Scientist: The target is the cAMP-binding domain of CRP or of a regulatory subunit of cAMP-dependent protein kinases, from Oscillospiraceae.

Target sequence: MTHLLEQWPQAAPFFEGLPQEEQEKIELCQIGPGELLIEKDSFAPPDLFFLVRGVCEHFRAFAESGDNDLTGIRLFAGQFIGVAEILSPQPMKRRNQVRAKTQVSALRIHGQDFLRWSQICLPVYNAILLYIIEQKHDDQRLYRECNVNNSLLAGARYLSFLYSIYRDCCEPDEKGAIRILETRSEIGRYIGRDPRSVDRIIQKLREQGYVGGSHRKITVTEEQHRRLLDLVEELTL

Starting minibinder: DTKEDIKQLRKAIKKLRNASTSEERKQILKAYSKFKEIVVRFLFRLDDKKGGKPSEEEDDEIKEFALLAREVYQLLSRRLQS

Computed backbone of the complex, before any changes:
Amino acid sequence: MTHLLEQWPQAAPFFEGLPQEEQEKIELCQIGPGELLIEKDSFAPPDLFFLVRGVCEHFRAFAESGDNDLTGIRLFAGQFIGVAEILSPQPMKRRNQVRAKTQVSALRIHGQDFLRWSQICLPVYNAILLYIIEQKHDDQRLYRECNVNNSLLAGARYLSFLYSIYRDCCEPDEKGAIRILETRSEIGRYIGRDPRSVDRIIQKLREQGYVGGSHRKITVTEEQHRRLLDLVEELTL
Amino acid sequence: DTKEDIKQLRKAIKKLRNASTSEERKQILKAYSKFKEIVVRFLFRLDDKKGGKPSEEEDDEIKEFALLAREVYQLLSRRLQS
């Protein structure tokens, strides 16, 4: 097992079955907030990424309709990114943009290496693809669960999810609170509500002690997160 | 669409279960190539999302696709490693 897989134990189950030579080709990629992990329309040989720390935003860079705004999916630690163009039988440019929201660490796997694994280590190749399919299912389920008629439930679910993905990669403040980085507009696009409605949801949650922060800032402590999860359970009835 | 891909996965599973010997390797490799095309279409479809609320039916279809894909991968792995 390479030093890199020992440093990032969440990745080891996917790659420890590879020959040592192949494990050594896996690289660590680190980028800062606002930087691109994947650039739309790039023709460079595509790489596969496994996110080990931080949060990214995935959407089409040049939306021609409102659909792209409604599909601003958050990518987080434990997810693979960028497989589709690698699997294409013909060379193709990247169809989507992936941008860091936080400081990001990801394992980079060259697409040619990944494709070679289908010849030399099929169990690893298949396990990764199955995991990616299940990852896509989980993304769709979260979106469905956050697009419900109960506005408070929608807000509570999505804010609880956002806390969970930022908790492990962002520094809490003096009171143990994690800042939710999304704007009201970004939250609204995901939960199917305009920014004013989102603001009212956040204010109600804040008044009832489920979240913190003031003005545009939304913060969540570990205790507030537990209360959010309880609220979600109660409202899901 | 996802419903048609699910039908193709079920057909693939039936063929792979009924395949008798390693002499059918050409048929197995053809099935594997087709299955990879189906997976690619599925991944691109999800990346190209159109607006609107996802339905419970759509979520169920994605779950079914994942389960069937798992079975196809397992059958192919056994056949191609023999």
């Amino acid at each position: 097992m390479t030093h890199l897989l020992e440093q990032w134990p969440q990745a080891a189950p996917f790659f420890e079955g590879l020959p040592q030579e192949e494990q050594e080709k896996i690289e660590l990629c680190q980028i800062g907030p606002g930087e691109l992990l994947i650039e739309k329309d790039s023709f460079a040989p595509p790489d596969l990424f496994f996110l080990v720390r931080g949060v990214c935003e995935h959407f089409r860079a040049f939306a021609e309709s409102g659909d792209n705004d409604l599909t601003g999916i958050r990518l987080f630690a434990g997810q693979f990114i960028g497989v589709a163009e690698i699997l294409s039988p013909q060379p193709m440019k990247r169809r989507n943009q992936v941008r860091a929201k936080t400081q990001v660490s990801a394992l980079r796997i060259h697409g040619q290496d990944f494709l070679r694994w289908s010849q030399i280590c099929l169990p690893v190749y298949n396990a990764i693809l199955l995991y990616i399919i299940e990852q896509k299912h989980d993304d769709q389920r979260l979106y469905r669960e956050c697009n419900v008629n109960n506005s408070l439930l929608a807000g509570a679910r999505y804010l609880s999810f956002l806390y969970s993905i930022y908790r492990d990669c962002c520094e809490p403040d003096e009171k143990g609170a994690i800042r939710i980085l999304e704007t009201r507009s970004e939250i609204g696009r995901y939960i199917g509500r305009d920014p004013r409605s989102v603001d009212r949801i956040i204010q109600k949650l804040r008044e009832q002690g489920y979240v913190g922060g003031s003005h545009r800032k939304i913060t969540v402590t570990e205790e507030q997160h537990r209360r959010l999860l309880d609220l979600v359970e109660e409202l899901t009835l | 669409d996802t419903k048609e891909d699910i039908k193709q996965l079920r057909k693939a599973i039936k063929k792979l279960r009924n395949a008798s010997t390693s002499e059918e390797r050409k048929q197995i490799l053809k099935a594997y190539s087709k299955f990879k095309e189906i997976v690619v279409r599925f991944l691109f479809r999800l990346d190209d999302k159109k607006g609107g609320k996802p339905s419970e039916e759509e979520d169920d279809e994605i779950k079914e696709f994942a389960l069937l894909a798992r079975e196809v991968y397992q059958l192919l792995s056994r056949r191609l490693q023999s």

Colleague: Every structure and binding effect we discuss is a computed prediction, not a measurement.

Scientist: The first trial is Ala66→Ile, in the binder's third helix, where alanine only grazes the target's Ile133. What happens?

Colleague: Computed binding goes up, and the edit enters the parent sequence, the best design so far. Isoleucine rests against target Ile133, Glu134 and His137. Its branched, nonpolar side chain probably fills space along the target helix that alanine leaves empty.

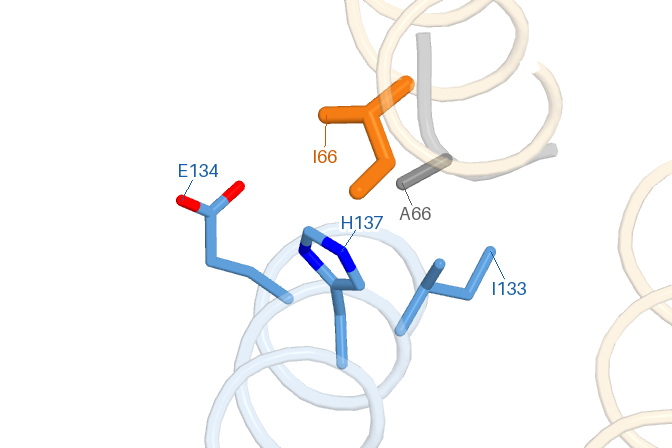
Ala66→Ile is shown with the old side chain gray, the new one orange, and target Ile133, Glu134 and His137 blue. Here and below, any dashes link polar atoms that lie close in one sampled model; a bond that most other predictions lack is treated as absent in the text.

Scientist: What about Lys53→Leu/Lys63→Gln? Lys53, in the binder's loop, touches target Asn147, while Lys63, in the third helix, lies against target His137.

Colleague: The prediction is essentially unchanged, so the parent sequence stays. Leucine shifts to target Tyr143 and Arg144, and glutamine keeps the His137 contact. The pair may simply exchange contacts of similar worth.

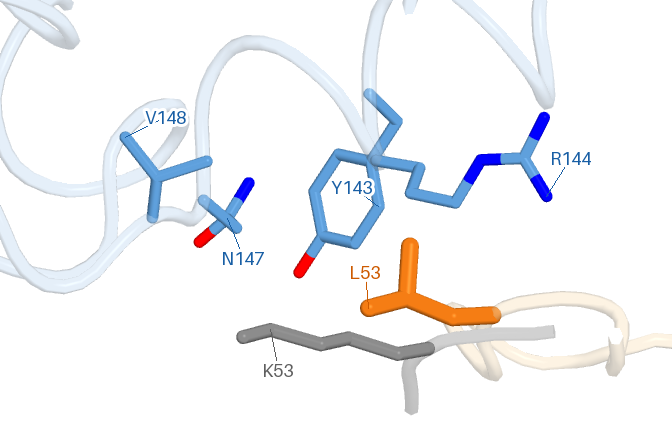
Lys53→Leu is shown with target Tyr143, Arg144, Asn147 and Val148.

Scientist: Lys50→Met/Gly51→Phe changes two loop residues. The lysine contacts target Glu64, and the glycine brushes target Asp69.

Colleague: This pair comes out ahead in the prediction, and both edits are kept. Methionine meets target His58 and Ile73, while phenylalanine covers Thr71, Gly72, Ile73 and Tyr143. The loop likely buries more nonpolar surface, though neither edit can be credited alone.

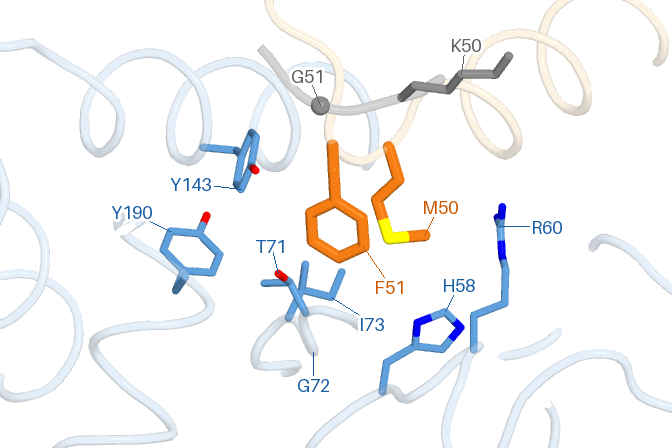
Lys50→Met/Gly51→Phe is shown near target His58, Ile73 and Tyr143, with the old binder overlaid on the new pose.

Scientist: And Asp48→Tyr/Tyr73→Phe? Asp48, in the binder's second helix, forms a salt bridge with target Arg95. Tyr73, in its third, touches target Pro123, Asn126 and Leu130.

Colleague: The predicted effect is negative, and neither is kept. The new tyrosine lies against target Phe62, and the phenylalanine against Asn126, Leu129 and Leu130. Losing the salt bridge could be the cost, but so could removing the hydroxyl at position 73.

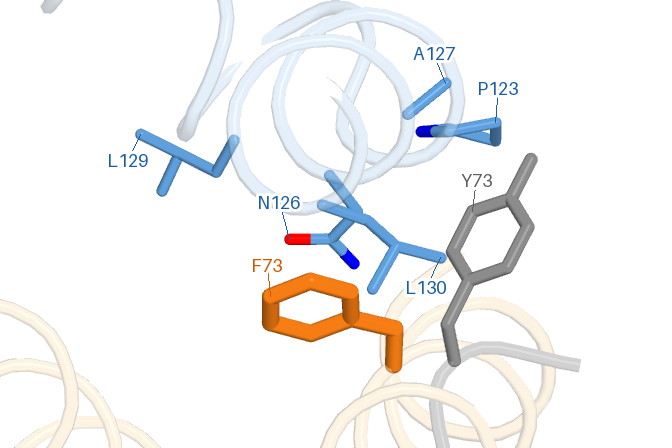
Tyr73→Phe is shown with target Pro123, Asn126, Leu129 and Leu130.

Scientist: How does Arg70→Lys fare? This third-helix arginine makes a salt bridge to target Glu134.

Colleague: Computed binding holds about level, and the parent sequence keeps arginine. Lysine makes the same bridge, suggesting that either positive side chain serves.

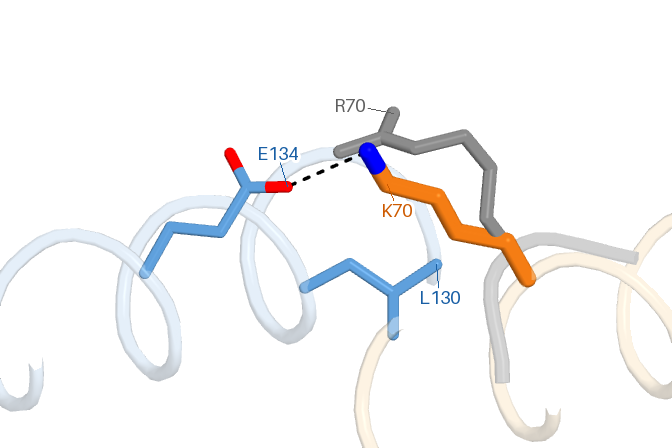
Arg70→Lys is shown beside target Leu130 and Glu134.

Scientist: Next is Leu43→Ser/Phe51→Gln. The second-helix leucine contacts target Ile132, Ile133 and Lys136, and the loop phenylalanine spans target Thr71 to Ile73, plus Tyr143.

Colleague: The calculation strongly disfavors the pair, so it is dropped. Serine retains only target Lys136, and glutamine moves to Phe62. Both edits replace a large hydrophobic group with a polar one, which probably weakens packing, but their shares can't be separated.

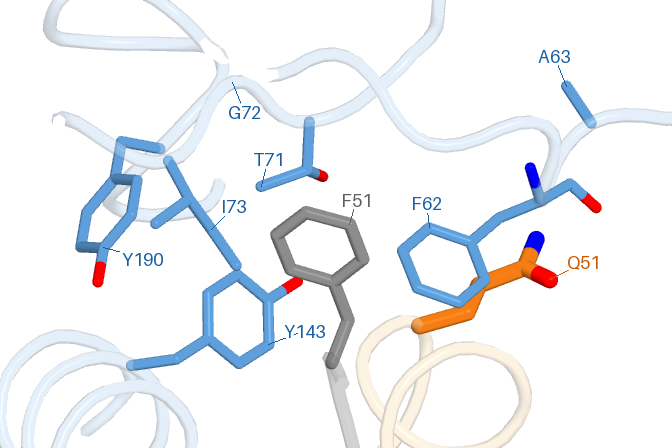
Phe51→Gln is shown with target Phe62, Thr71, Gly72, Ile73 and Tyr143.

Scientist: What does Phe44→Leu do? That second-helix ring sits against target Ala84, Leu87 and Ser88.

Colleague: The design is more likely to bind, by the model, and becomes the parent sequence. Leucine keeps target Ala84 and Leu87, and the binder's Asp47 now reaches Ala84 too. A smaller hydrophobic residue may fit more comfortably, although the contacts alone don't settle why.

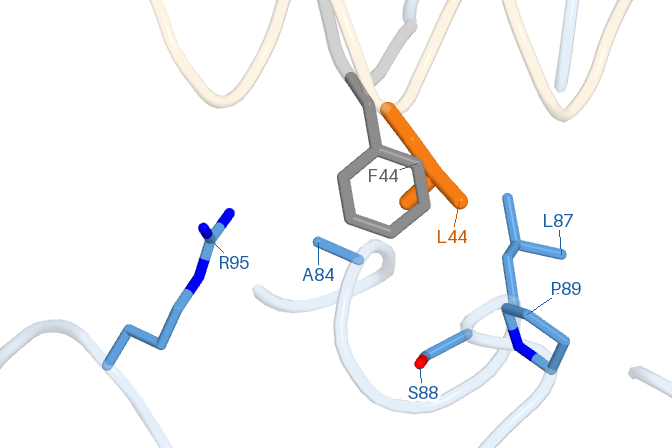
Phe44→Leu is shown with target Ala84, Leu87 and Ser88.

Scientist: Then Leu44→Lys replaces that leucine, which lies against target Ala84 and Leu87.

Colleague: Computed binding goes down sharply, so leucine stays. Lysine only skims target Leu87, Ser88 and Pro89, and the binder's Leu43 loses its hold on Leu87. A charged group seems poorly suited to this nonpolar patch.

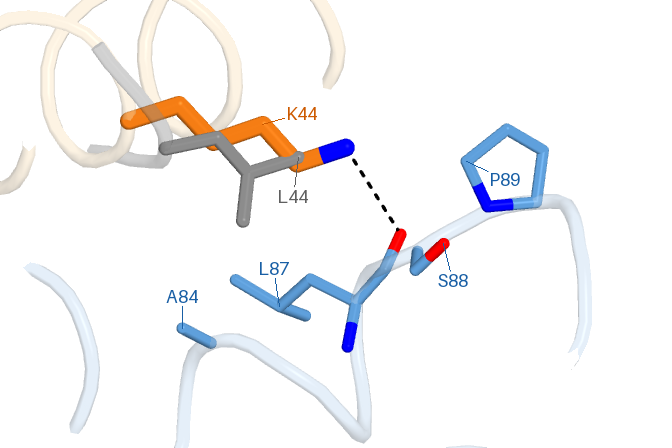
Leu44→Lys is shown with target Ala84, Leu87, Ser88 and Pro89.

Scientist: And Val40→Ala, one helical turn away, where valine also touches target Leu87?

Colleague: It comes out behind in the prediction and is set aside. Alanine still reaches Leu87, so no lost partner explains the result. Presumably its lone methyl group covers less of the leucine.

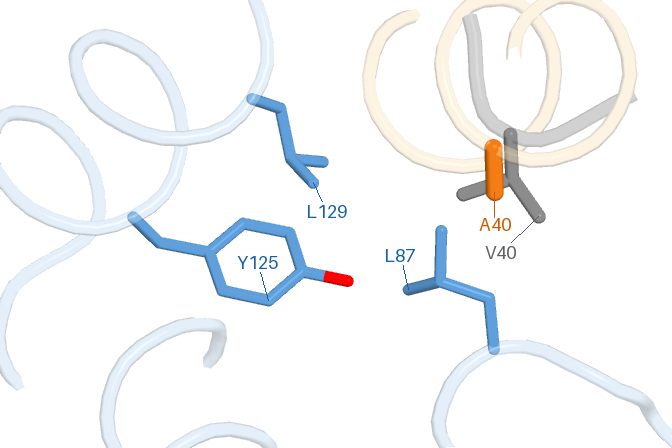
Val40→Ala is shown near target Leu87, Tyr125 and Leu129.

Scientist: Consider Leu46→Phe/Arg70→Lys. The leucine, in the second helix, contacts target Ile133 and Lys136, and the arginine pairs with target Glu134.

Colleague: The predicted effect is strongly negative, and the parent sequence stands. Phenylalanine leaves target Ile133 and lies on Lys136, His137 and Gln140. Lysine keeps the salt bridge and touches target Leu130. Meanwhile, the binder's Leu43 loses target Val83, Leu87 and Ile132. I suspect the bulky ring, since Arg70→Lys alone changes little in its earlier trial, but this pair doesn't isolate it.

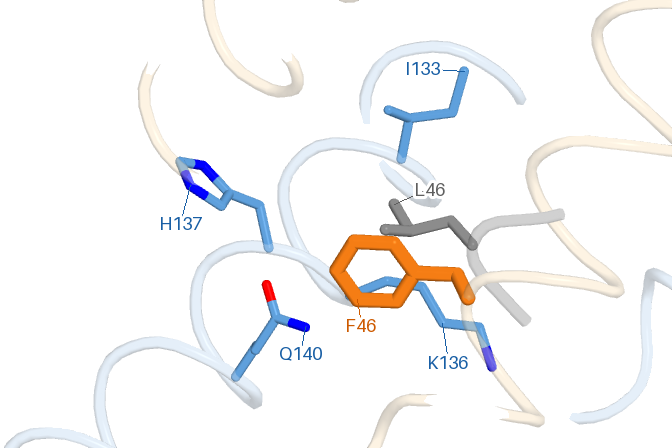
Leu46→Phe is shown with target Ile133, Lys136, His137 and Gln140.

Scientist: What of Tyr32→Gln/Asp59→Ile? The second-helix tyrosine touches target Leu122. The third-helix aspartate has a hydrogen bond to target His137 and a salt bridge to Arg144.

Colleague: The pair is favored by the calculation and carried forward. Glutamine still touches Leu122. Isoleucine nestles among target His137, Gln140, Arg141 and Arg144, with a backbone hydrogen bond to His137. The binder's Phe35 and Val39 also gain target Leu130. Packing along the carbon stretches of polar side chains may outweigh the lost salt bridge, though either edit could contribute.

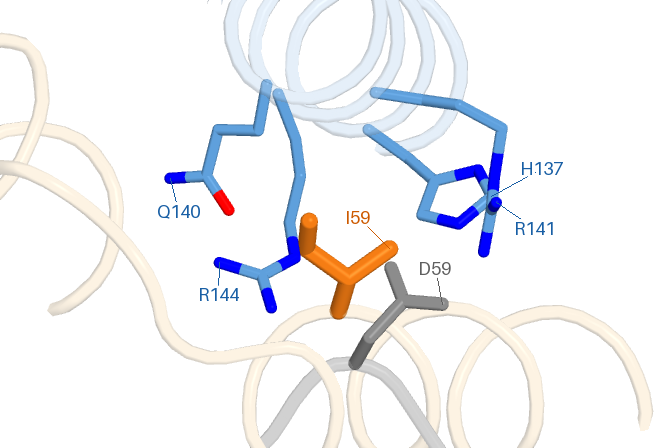
Asp59→Ile is shown with target His137, Gln140, Arg141 and Arg144.

Scientist: How about Phe35→Leu, in the second helix? The ring rests on target Asn126 and Leu130.

Colleague: That design is far less likely to bind, by the model, so phenylalanine remains. Leucine finds no stable contact with the target, and the binder's Val39 also loses Leu130. The ring's reach appears to matter here, unlike at position 44.

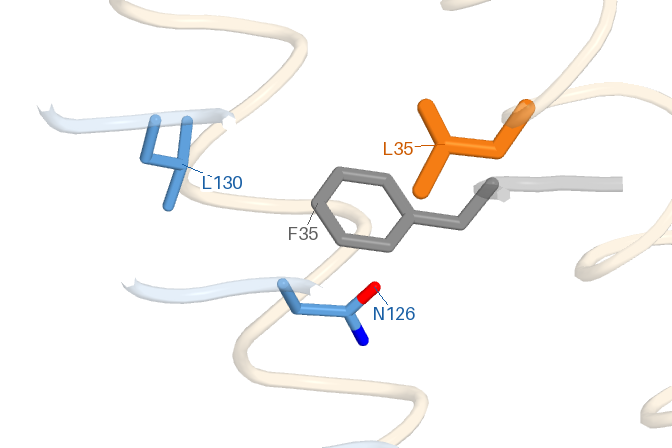
Phe35→Leu is shown beside target Asn126 and Leu130.

Scientist: Lys63→Ile changes the third-helix lysine that lies along target His137. What is the outcome?

Colleague: It falls far behind in the prediction and isn't kept. Isoleucine still touches His137, but the binder's Ile59 loses its backbone hydrogen bond to that histidine and its contact with target Arg141. Branching close to the backbone may disturb the local fit. Unbranched glutamine seems tolerated here, though only in a paired edit on an earlier parent sequence.

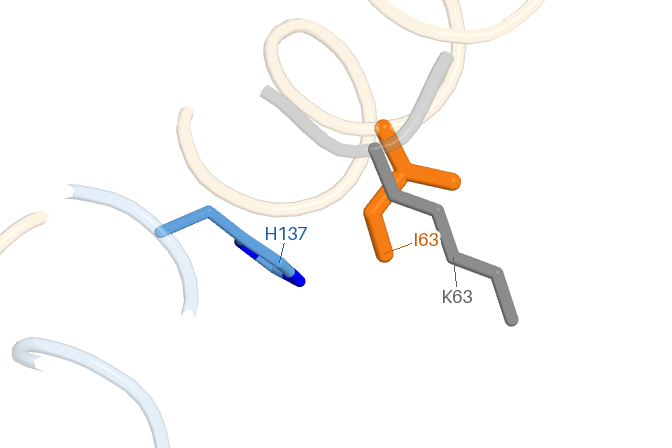
Lys63→Ile is shown beside target His137.

Scientist: Take Lys36→Asn/Ile59→Gln. The second-helix lysine hydrogen-bonds to target Ser118 and touches Leu122 and Tyr125. The isoleucine sits among target His137, Gln140, Arg141 and Arg144.

Colleague: Computed binding goes down, and both edits are discarded. Asparagine bonds to target Asn126 instead, while glutamine makes only glancing contact with His137 and Arg144. Reduced packing at either site could be responsible.

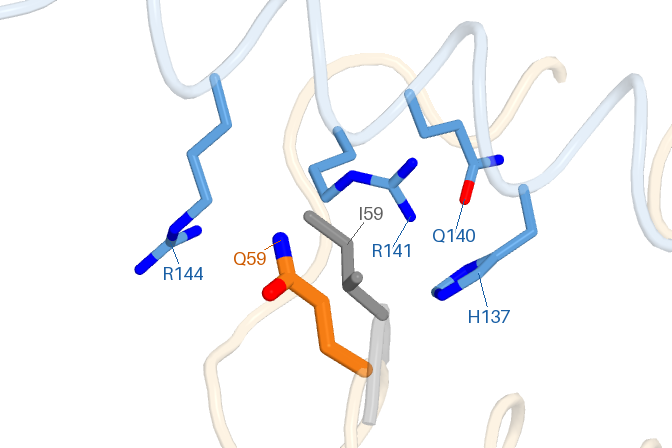
Ile59→Gln is shown with target His137, Gln140, Arg141 and Arg144.

Scientist: And Asp48→Glu/Arg70→Lys? The aspartate pairs with target Arg95, while the arginine pairs with target Glu134 and now touches Leu130.

Colleague: The predicted effect is about neutral, leaving the parent sequence as it is. Both salt bridges survive, although lysine misses Leu130. Preserving the charges is apparently enough.

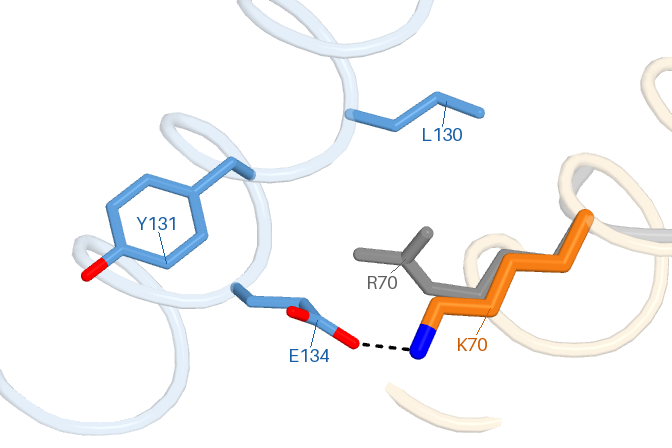
Arg70→Lys is shown with target Leu130, Tyr131 and Glu134.

Scientist: What happens with Leu46→Phe alone, replacing the leucine against target Ile133 and Lys136?

Colleague: It is heavily disfavored by the calculation, so leucine stays. The ring touches target Lys136 and Gln140 but not Ile133. Farther along the helix, the binder's Phe35 and Val39 lose target Leu130. This edit alone is enough for a large predicted loss, perhaps because its bulk shifts the whole helix.

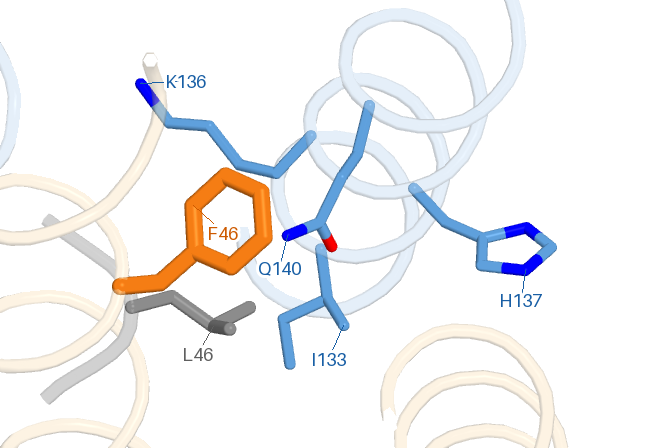
Leu46→Phe is shown near target Ile133, Lys136, His137 and Gln140.

Scientist: Leu46→Phe/Lys53→Ala combines that edit with one in the loop, where the lysine now contacts target Tyr143.

Colleague: Computed binding drops steeply, and neither edit is adopted. Phenylalanine again sits on target Lys136 and Gln140, and alanine scarcely reaches Tyr143. Trimming the loop residue evidently doesn't offset the ring's likely poor fit.

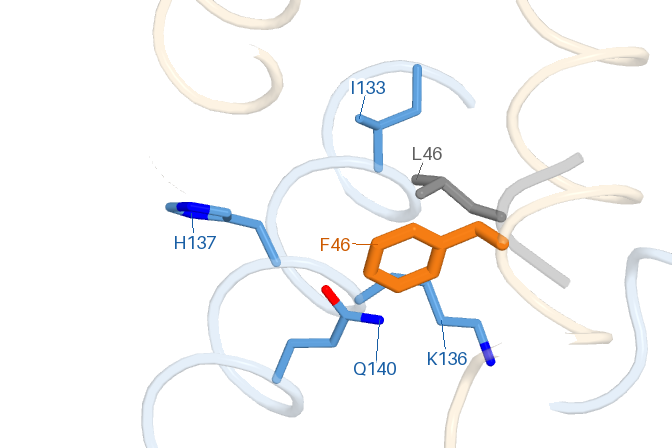
Leu46→Phe is shown alongside target Ile133, Lys136, His137 and Gln140.

Scientist: What about Phe51→Gln/Arg70→Phe? The loop phenylalanine now rests on target His58 and Ile73, while the arginine touches target Leu130 and bridges to Glu134.

Colleague: By the model, this design is much less likely to bind, and it is dropped. Its placement on the target is too uncertain to assign contacts. Losing the loop's ring, the salt bridge or both might explain the result.

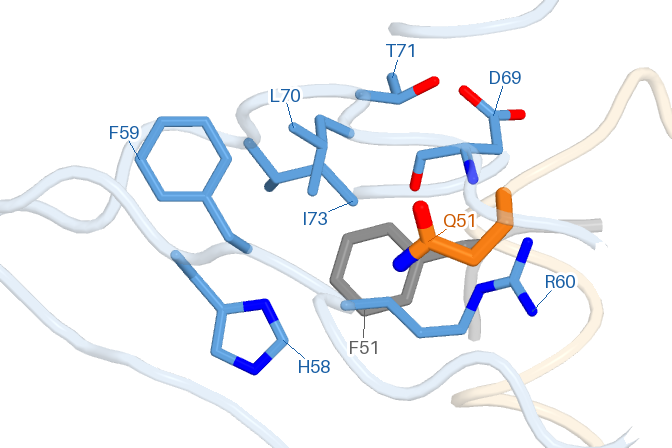
Phe51→Gln is shown with target His58, Phe59, Leu70 and Ile73.

Scientist: Which design is best overall?

Colleague: The one carrying Tyr32→Gln/Phe44→Leu/Lys50→Met/Gly51→Phe/Asp59→Ile/Ala66→Ile. It comes out far ahead of the start in the prediction, and its interface is modelled with confidence.

Final sequence: DTKEDIKQLRKAIKKLRNASTSEERKQILKAQSKFKEIVVRFLLRLDDKMFGKPSEEEIDEIKEFILLAREVYQLLSRRLQS

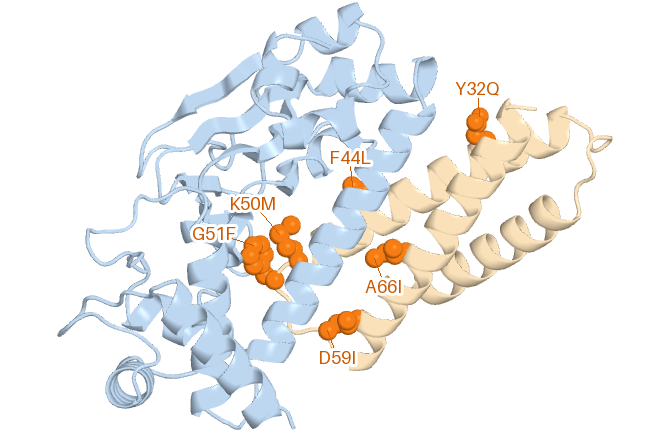
The whole final complex is shown with the target pale blue, the binder pale orange, and side chains that differ from the start as orange spheres.

Scientist: So what does this target want from a binder?

Colleague: The predictions favor a hydrophobic face with carefully sized side chains. On the binder's second helix, that means the Phe35 ring against target Asn126 and Leu130, Val40, Leu43 and Leu44 around target Leu87, and Leu46 against target Ile133. On the third, they favor Ile66 beside target Ile133 and His137. They also favor the binder's Ile59 near target Arg141, and its Met50 and Phe51 on target His58 and Ile73, though that evidence comes from paired edits.

Around this face, the favored designs keep complementary charges: an acid at binder position 48 for target Arg95, and a base at 70 for target Glu134. The predictions argue against lysine at binder position 44, phenylalanine at 46, isoleucine at 63, and shrinking 35 to leucine or 40 to alanine. They also disfavor the combinations that put serine at 43 or glutamine at 51 or 59.